An arginine on a surface loop is the most distinctive residue of this site on a bacterial toxin, and the starting antibody Fv surrounded it with acidic side chains from both VH and VL. Every complex described here was modeled, and every binding outcome is a prediction, not a measurement.

Toxin sequence: MADYRLSRLALADLKAIALYTRQTWGLAQAQQYLAELEEMILRLASNSHLGRACDEIRKGYRRIEQRRHVLFYRVRRSSRSAQSETVEIIRILHARMLPGEHLGEE

Starting Fv: VH: QVQLVQSGAEVKKPGASVKVSCKASGYTSTDYYMHWVRQAPGQGLEWMGETVFSSGSTTYNEKFKGKATMTRDTSTSTAYMELSSLRSEDTAVYYCTIEEIGGAAIDYWGQGTLVTVSS VL: DIVMTQTPLSLSVTPGQPASISCRSSQSLVNPYGENDLEWYLQKPGQSPKLLIYKASKRFSGVPDRFSGSGSGTDFTLKISRVEAEDVGVYYCFQTVGFTSTFGQGTKLEIK

Here is the predicted structure of the unmutated complex.
């Protein structure tokens, strides 16, 4: 059964998105958008191949768009069970950003 | 060499519906938003909504919720915009246009589809 | 929705003279990375709109350097240093920062 987790950077991305959208769109629309991002993450957890491979940007990475943001993720398999998968959300970046500069290459 | 080709002009009676198609070609390496834009005769441009082409996720201008339905078919690289319960005020040219996801600007617009609603 | 207000709504310009079009937004158009997500389009008579400027100040490929965009936050300007006959049409500003995207009302440029 696949589950998910957010990287430390993805958690920071989500917090920044929450602040920005609240300041720019107002609380109601920001809450709606954050719920939609969470829903997309849950969809990825239940179907990890929903997004597209983006090996040209970073090997093993996949991506999916939710409105103005791109969720970058990878699928990790448990060493204890071959059927157990975890979707790791690596970054949640604005669509106008150049992905290579922000995927944490170090 | 990216091209957006829209379906032909339509003449409809009030209360009918119409479905405009927009076929994209030349997109092989990047993801796109598909936008729909309305222009009534003698009027300015009005953004109707957008579809994230990869996921099908759609955001509507509130004015068009319940009026317009935007969908896409990734296997044919075609976006669709359907208008229901047509009224004479829906007479307009409807454009599709693509916005590249990932920062590079792309400016491709369809040729426009005239929808005329007359009794 | 973010309201985009253009001024003037119409202008007549002698060929070779400059033109300036203002666009004001009801909210800041600065994205999380410090860029202004503001675009300028030209719709020539009988044609689909064409992109001139993106990110407030960057000229799109093939756009003559007599077109320039400036401004930040809520106030933006499109300038044409020397208007030519081919510049006739309606100019629109457009934002993608808000929950929904919006165009300005348009500015019709004519040659007198």
């Amino acid at each position: 059964m696949a589950d998910y987790r957010l990287s430390r950077l993805a958690l920071a991305d989500l917090k920044a998105i929450a602040l920005y959208t609240r300041q720019t769109w107002g609380l109601a629309q920001a809450q709606q958008y954050l719920a939609e991002l969470e829903e997309m993450i849950l969809r990825l957890a239940s179907n990890s191949h929903l997004g597209r491979a983006c090996d040209e940007i970073r090997k093993g990475y996949r991506r999916i768009e939710q409105r103005r943001h791109v969720l970058f993720y990878r699928v990790r398999r448990s060493s204890r069970s071959a059927q157990s998968e975890t979707v790791e959300i690596i970054r949640i970046l604005h669509a106008r950003m150049l992905p290579g500069e922000h995927l944490g290459e170090e | 060499q990216v091209q957006l080709v829209q379906s032909g002009a339509e003449v409809k009676k009030p209360g009918a519906s119409v479905k405009v198609s927009c076929k994209a070609s030349g997109y092989t390496s990047t993801d796109y938003y598909m936008h729909w834009v309305r222009q009534a005769p003698g009027q300015g441009l009005e953004w109707m909504g957008e579809t994230v082409f990869s996921s099908g996720s759609t955001t509507y201008n509130e004015k068009f919720k319940g009026k317009a339905t935007m969908t896409r078919d990734t296997s044919t690289s075609t976006a669709y915009m359907e208008l229901s319960s047509l009224r004479s005020e829906d007479t307009a040219v409807y454009y599709c246009t693509i916005e590249e996801i990932g920062g590079a600007a792309i400016d491709y617009w369809g040729q426009g589809t005239l929808v005329t609603v007359s009794s | 929705d973010i309201v985009m207000t253009q001024t003037p709504l119409s202008l007549s310009v002698t060929p070779g003279q400059p033109a300036s079009i203002s666009c004001r937004s009801s909210q800041s158009l600065v994205n999380p990375y410090g860029e202004n997500d503001l675009e300028w389009y030209l719709q020539k008579p009988g044609q689909s709109p064409k992109l001139l400027i993106y990110k407030a100040s960057k000229r799109f490929s093939g756009v003559p350097d007599r077109f320039s965009g400036s401004g930040s936050g809520t106030d933006f300007t499109l300038k044409i240093s020397r208007v030519e006959a081919e510049d006739v049409g309606v100019y629109y500003c457009f934002q993608t920062v808000g929950f929904t995207s919006t165009f300005g009302q348009g500015t019709k440029l004519e040659i007198k």

That arginine is Arg96. Numbering runs sequentially along each chain, without an antibody scheme. Antibody residues are labeled VH or VL, and unlabeled residues belong to the toxin. Each trial was compared with the parent, the best design up to that point.

## Trial 1: CDR-H2 and CDR-L1

VH Val52 to Ile, VH Ser54 to Ala and VL Asp37 to Ala were combined. The valine had rested against Glu65 and Arg67, the serine hydrogen-bonded to Glu65, and the aspartate formed a salt bridge with Arg96.

The variant scored below the parent and could not be placed reliably on the toxin. Both alanines removed polar partners, a plausible cause.

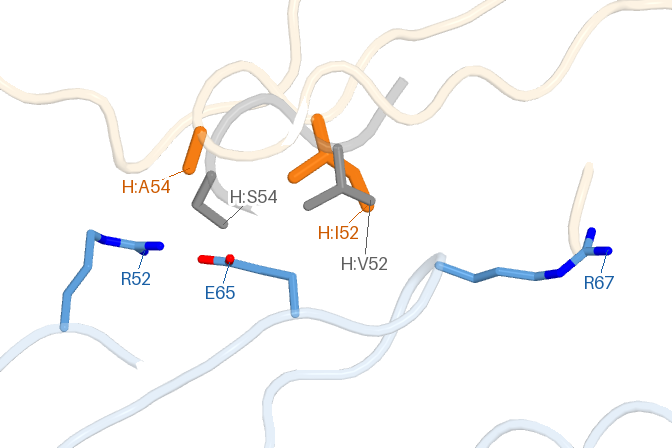
VH Val52 to Ile and VH Ser54 to Ala near Arg52, Glu65 and Arg67, with old side chains gray, new ones orange and toxin residues blue. Throughout, dashed lines are the polar contacts of just the one model drawn; only those that persist from model to model count as bonds in the text.

## Trial 2: An isoleucine and an aspartate

VH Val52 to Ile was paired with VL Tyr33 to Asp. The tyrosine had lain against His94 and Met97, hydrogen-bonding to the His94 backbone.

The pair was predicted to be advantageous and became the parent. VH Ile52 touched Glu65 and VL Asp33 touched Met97. VH Ser54 gained contact with Arg52, as did VH Glu99 with Arg96, while VH Thr59 lost its bond to Arg67. The gain may reflect this wider resettling.

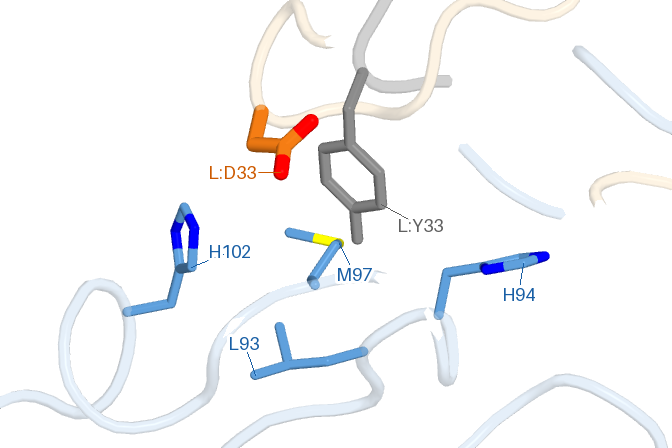
VL Tyr33 to Asp beside Leu93, His94, Met97 and His102.

## Trial 3: Along CDR-L1

VL Ser28 to Asp altered a residue whose backbone bonded to Tyr20, and VL Asn31 to Gly removed a side chain lying against His94.

This was predicted to be severely damaging. Both contacts faded, as did hydrogen bonds from VL to Arg68, His94 and Arg96. Such widespread losses suggest that the light-chain loops had shifted.

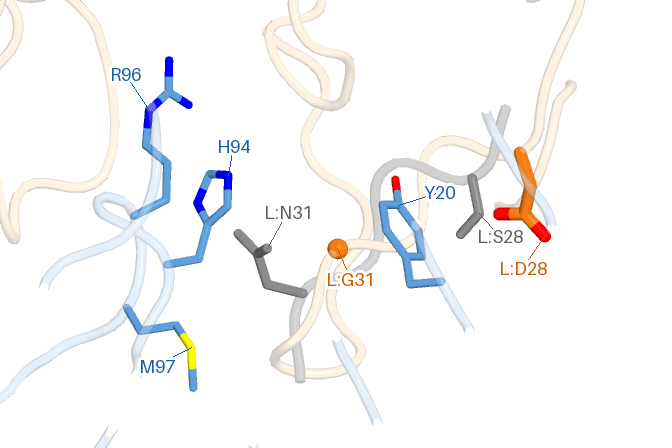
VL Asn31 to Gly and VL Ser28 to Asp near Tyr20, His94, Arg96 and Met97.

## Trial 4: CDR-L1 and CDR-L3

The mutations were VL Ser28 to Gln, VL Thr96 to Gly and VL Phe99 to Gln. Besides the serine's bond to Tyr20, the threonine had bonded to Arg68 and Arg96, and the phenylalanine touched Thr21, Trp25, Gln29, Tyr33 and Arg67.

The trio scored above the parent and was kept. The backbone bonds to Tyr20 and Arg68 survived, VL Gln99 touched Trp25 and toxin Tyr33, and VL Asp37 regained its salt bridge with Arg96. Less bulk in CDR-L3 may have let the loops seat better.

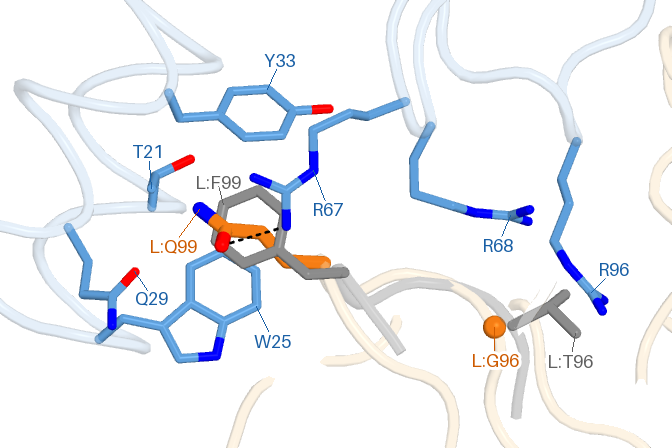
VL Phe99 to Gln and VL Thr96 to Gly near Trp25, Arg67, Arg68 and Arg96.

## Trial 5: Glycines in both CDR3 loops

VH Gly103 to Val and VL Gly96 to Glu added side chains where the backbone had bonded to Ala95 and Arg68, respectively.

The variant scored far below the parent, with no dependable binding mode. Glutamate might seem suited to the nearby arginines, but either new side chain could have crowded a close backbone approach.

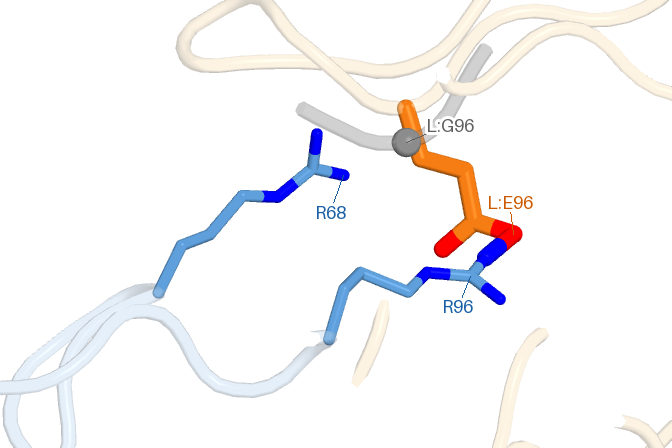
VL Gly96 to Glu beside Arg68 and Arg96.

## Trial 6: Serine and tryptophan in CDR-L1

VL Gln28 to Ser reverted the residue bonded to Tyr20, while VL Asp33 to Trp enlarged the one touching Met97.

The predicted damage was large, and the complex became uncertain. Serine had served in earlier parents, so the bulky tryptophan is the likelier cause.

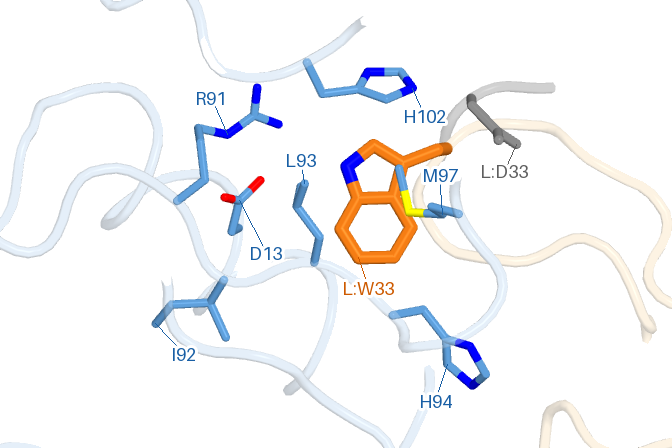
VL Asp33 to Trp, laid onto the parent's pose, near Leu93, His94, Met97 and His102.

## Trial 7: CDR-H1 and CDR-L3

VH Tyr33 to Thr came with VL Val97 to Ile. The tyrosine had bonded to the Arg67 backbone and lain against Arg68 and Ala95. The valine touched Tyr20 and made a backbone bond to His94.

The pair fell far below the parent, and no convincing complex emerged. Threonine probably could not span the tyrosine's contacts, though the larger isoleucine may also have interfered.

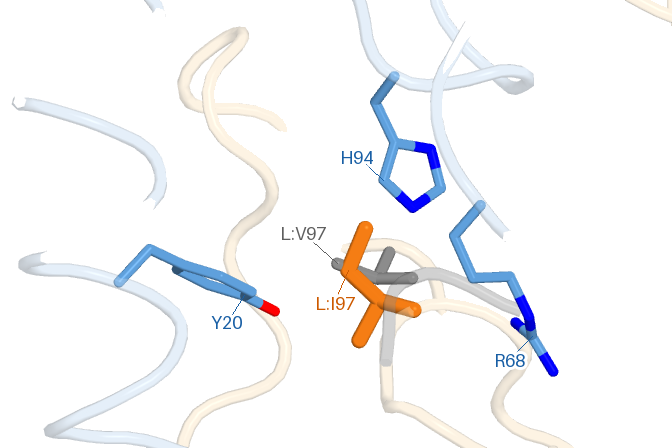
VL Val97 to Ile among Tyr20, Arg68 and His94.

## Trial 8: CDR-H1 and CDR-H3

VH Tyr33 to Leu replaced the same ring beside Arg68, and VH Gly103 to Asn changed a backbone partner of Ala95.

These were predicted to be strongly damaging, leaving the pose unresolved. Leucine lacks the flat ring and hydroxyl, and asparagine may not fit where glycine did.

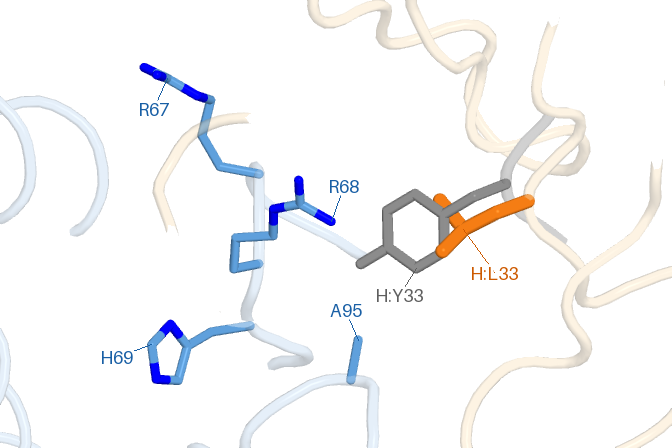
VH Tyr33 to Leu near Arg67, Arg68, His69 and Ala95.

## Trial 9: An amide and a ring in VL

VL Asp33 to Asn removed a charge beside Met97. VL Gln99 to Phe restored the ring at a position touching Trp25 and toxin Tyr33.

The design scored below the parent. The asparagine bonded to His102 and the phenylalanine added Thr21 and Arg67, but VL Asn31 lost His94 and Met97. That loss may have outweighed the additions.

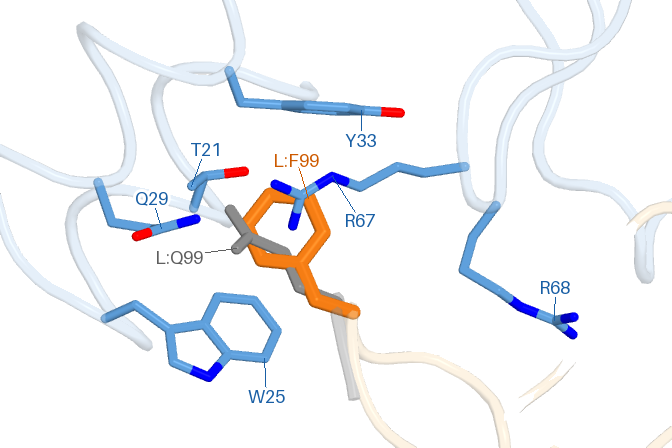
VL Gln99 to Phe near Thr21, Trp25, toxin Tyr33 and Arg67.

## Trial 10: CDR-H2 and CDR-H3

VH Ile52 to Val shortened the side chain against Glu65, and VH Gly102 to Tyr modified a residue bonded backbone-to-backbone with Ala95.

The result ranked far below the parent. The tyrosine kept that bond, reached Ile57, Val70, Phe72 and Pro99, and bonded to Arg63. However, VL Gln28 and VL Asn31 lost their contacts, as though the rigid ring had tilted the antibody.

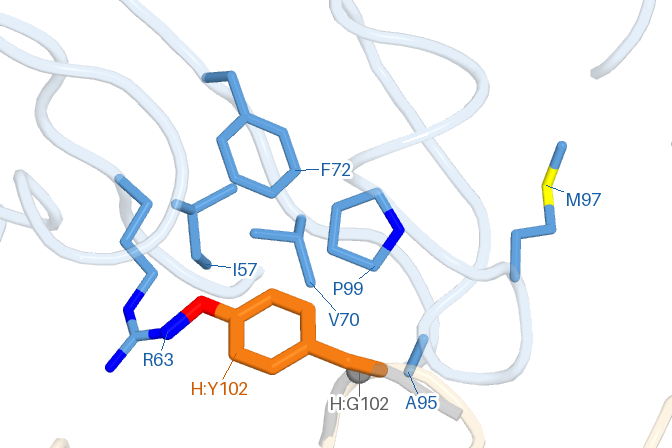
VH Gly102 to Tyr among Ile57, Arg63, Val70, Phe72, Ala95 and Pro99.

## Trial 11: Histidine and threonine in VH

VH Asp31 to His accompanied VH Gly102 to Thr at the Ala95 contact. The aspartate had formed salt bridges with Arg52 and Arg63, despite lying near Glu65.

Heavy damage was predicted, with no trustworthy pose. Histidine cannot replace the negative charge, and a side chain branching next to the backbone may have strained CDR-H3.

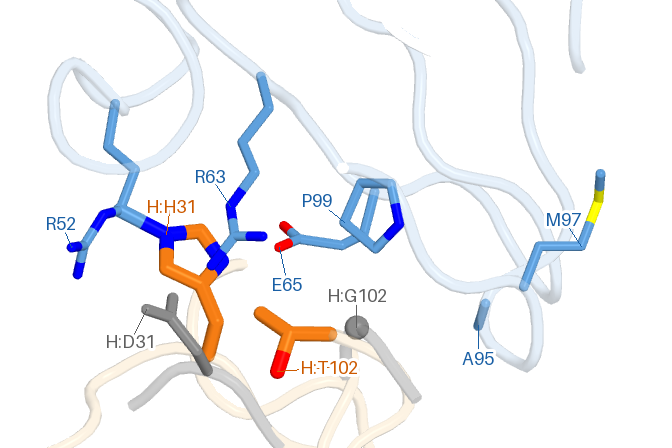
VH Asp31 to His and VH Gly102 to Thr near Arg52, Arg63, Glu65 and Ala95.

## Trial 12: Charges near the arginines

VH Tyr33 to Lys changed the ring against Arg68, and VL Asp37 to Gly removed a salt bridge with Arg96.

The variant scored well beneath the parent, a large drop, and found no settled pose. Both mutations made the antibody more positive opposite arginines, which probably disfavored the complex.

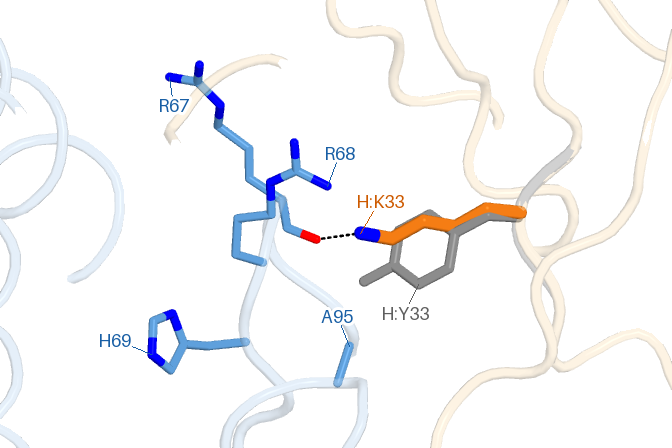
VH Tyr33 to Lys near Arg67, Arg68, His69 and Ala95.

## Trial 13: A hydroxyl and a glycine

VH Tyr33 to Phe deleted the hydroxyl from the residue bonded to the Arg67 backbone. VL Gly98 to Asp filled a position that only grazed Trp25 and Arg68.

The pair was predicted to be damaging. The ring still met Arg68 and Ala95, and the aspartate bonded to Trp25, but the Arg67 bond and the VL Asp37 salt bridge disappeared. The ring seems to preserve the pose, with the hydroxyl possibly adding to it.

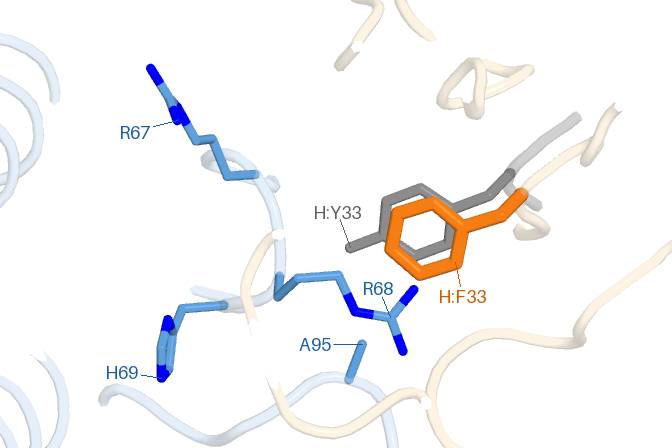
VH Tyr33 to Phe beside Arg67, Arg68, His69 and Ala95.

## Trial 14: Opposite Arg68 and Thr24

VH Glu50 to Tyr replaced a salt bridge partner of Arg68. VL Gln27 to Asn shortened a residue that touched Thr24 and bonded to the Gln23 backbone.

The combination scored above the parent and replaced it. The tyrosine lay against Arg68, the asparagine retained only Thr24, and VH Glu99 pressed against Arg96 again. Aromatic rings pair well with arginine, and VH Glu99 may already have supplied enough countercharge for Arg68.

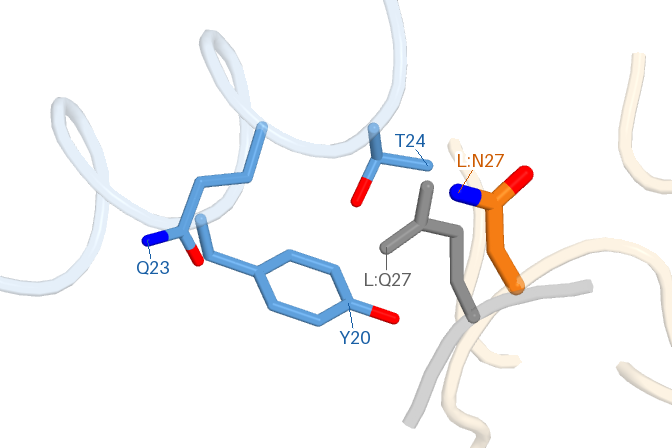
VL Gln27 to Asn near Tyr20, Gln23 and Thr24.

## Trial 15: Across three loops

VH Ser54 to Thr, VH Gly102 to Met and VL Asn27 to Gln were combined. The old residues had bonded to Arg52 and Glu65, bonded to Ala95, and touched Thr24, respectively.

The set was predicted to be tolerated, scoring about level with the parent, which was retained. Methionine kept the Ala95 bond and settled among Val70, Phe72, Leu93, Met97 and Pro99. Threonine lost the serine's bonds, and glutamine still touched Thr24. Flexible hydrophobic packing may have offset the polar losses.

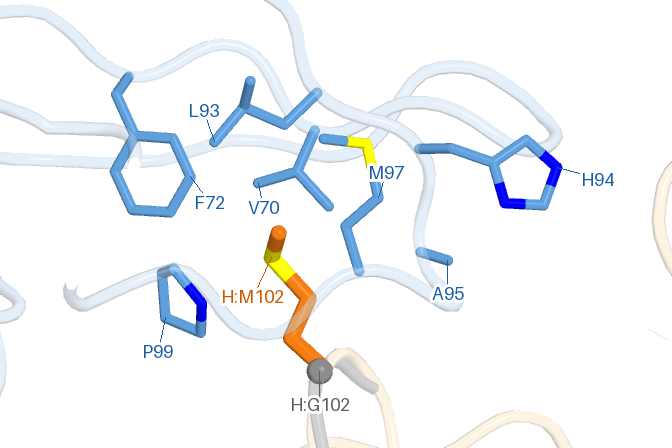
VH Gly102 to Met among Val70, Phe72, Leu93, Ala95, Met97 and Pro99.

## Trial 16: CDR-H2 and CDR-L3

VH Tyr50 to Glu and VH Ile52 to Thr changed the contacts with Arg68 and Glu65. VL Gln99 to Phe replaced a residue then touching toxin Tyr33, Arg67 and Arg68.

The variant ranked below the parent. The Arg68 salt bridge returned, threonine still met Glu65, and phenylalanine spread across Thr21, Trp25 and Gln29. These contacts do not explain the decline, although both returns to phenylalanine accompanied lower scores.

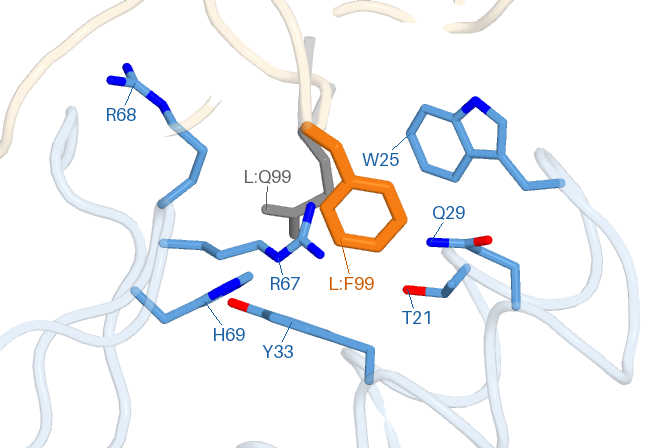
VL Gln99 to Phe near Thr21, Trp25, Gln29, toxin Tyr33 and Arg67.

## Trial 17: Leucine and aspartate in VL

VL Asn27 to Leu altered the Thr24 contact, and VL Phe94 to Asp replaced a ring that scarcely reached Arg96.

The prediction was damaging. Leucine kept Thr24, but the aspartate found no lasting partner and VL Asn31 lost His94. The phenylalanine may have been supporting the antibody's own structure.

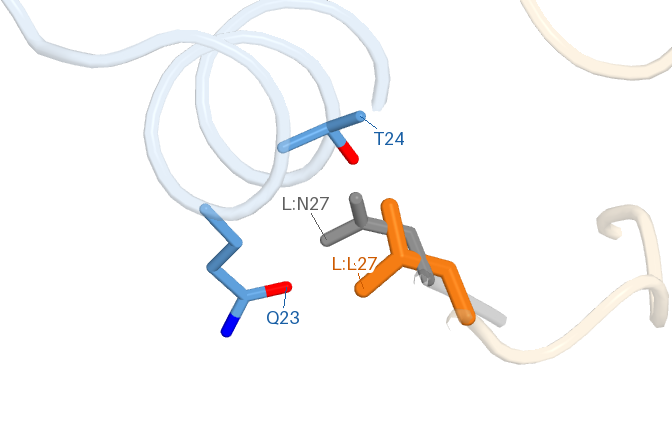
VL Asn27 to Leu beside Gln23 and Thr24.

## Trial 18: Opposite Arg67 and Thr24

VH Thr59 to Asp changed a residue only brushing Arg67, and VL Asn27 to Thr changed the one against Thr24.

The pair was predicted to be advantageous and was carried forward. The aspartate formed a salt bridge with Arg67 and the threonine hydrogen-bonded to Thr24, while VL Gln99 lost toxin Tyr33. Either new polar pairing could explain the gain.

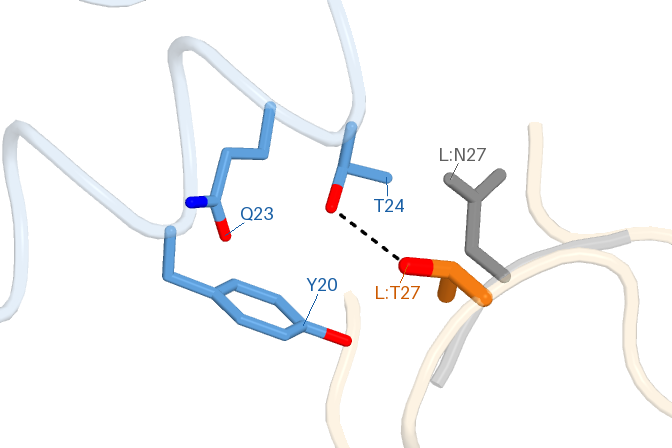
VL Asn27 to Thr near Tyr20, Gln23 and Thr24.

## What the predictions favor

The design from trial 18 was the best overall, scoring far above the start with a confidently modeled interface. It carried VH Tyr50, Ile52 and Asp59, and VL Thr27, Gln28, Asp33, Gly96 and Gln99.

Final Fv: VH: QVQLVQSGAEVKKPGASVKVSCKASGYTSTDYYMHWVRQAPGQGLEWMGYTIFSSGSTDYNEKFKGKATMTRDTSTSTAYMELSSLRSEDTAVYYCTIEEIGGAAIDYWGQGTLVTVSS VL: DIVMTQTPLSLSVTPGQPASISCRSSTQLVNPDGENDLEWYLQKPGQSPKLLIYKASKRFSGVPDRFSGSGSGTDFTLKISRVEAEDVGVYYCFQGVGQTSTFGQGTKLEIK

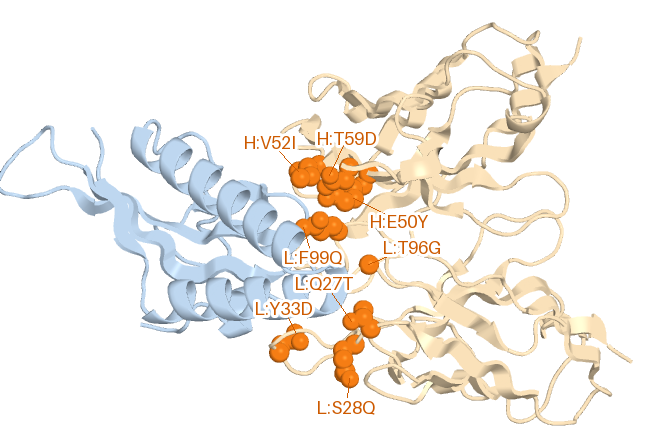
The final complex, with the toxin pale blue, the Fv pale orange and side chains that differ from the start as orange spheres.

Because mutations came in groups, individual preferences remain inferences. The predictions favor acidic partners for the toxin's arginines: VH Asp31 for Arg52 and Arg63, VH Asp59 for Arg67, VH Glu99 for Arg68 and Arg96, and VL Asp37 and Glu39 around Arg96. They also favor tyrosines at VH 33 and 50 against Arg68, with isoleucine at VH 52 and serine at VH 54 beside Glu65.

In VL, the preferred side chains were mostly polar: threonine at 27 for Thr24, asparagine at 31 and aspartate at 33 near Met97, and glutamine at 99. Glycine suited VH 103 and VL 96, while VH 102 accepted glycine or flexible methionine.

The changes to avoid are stripping acids from around the arginines, replacing VH Tyr33, and putting bulky rings at VH 102, VL 33 or VL 99, even when they promise extra contacts.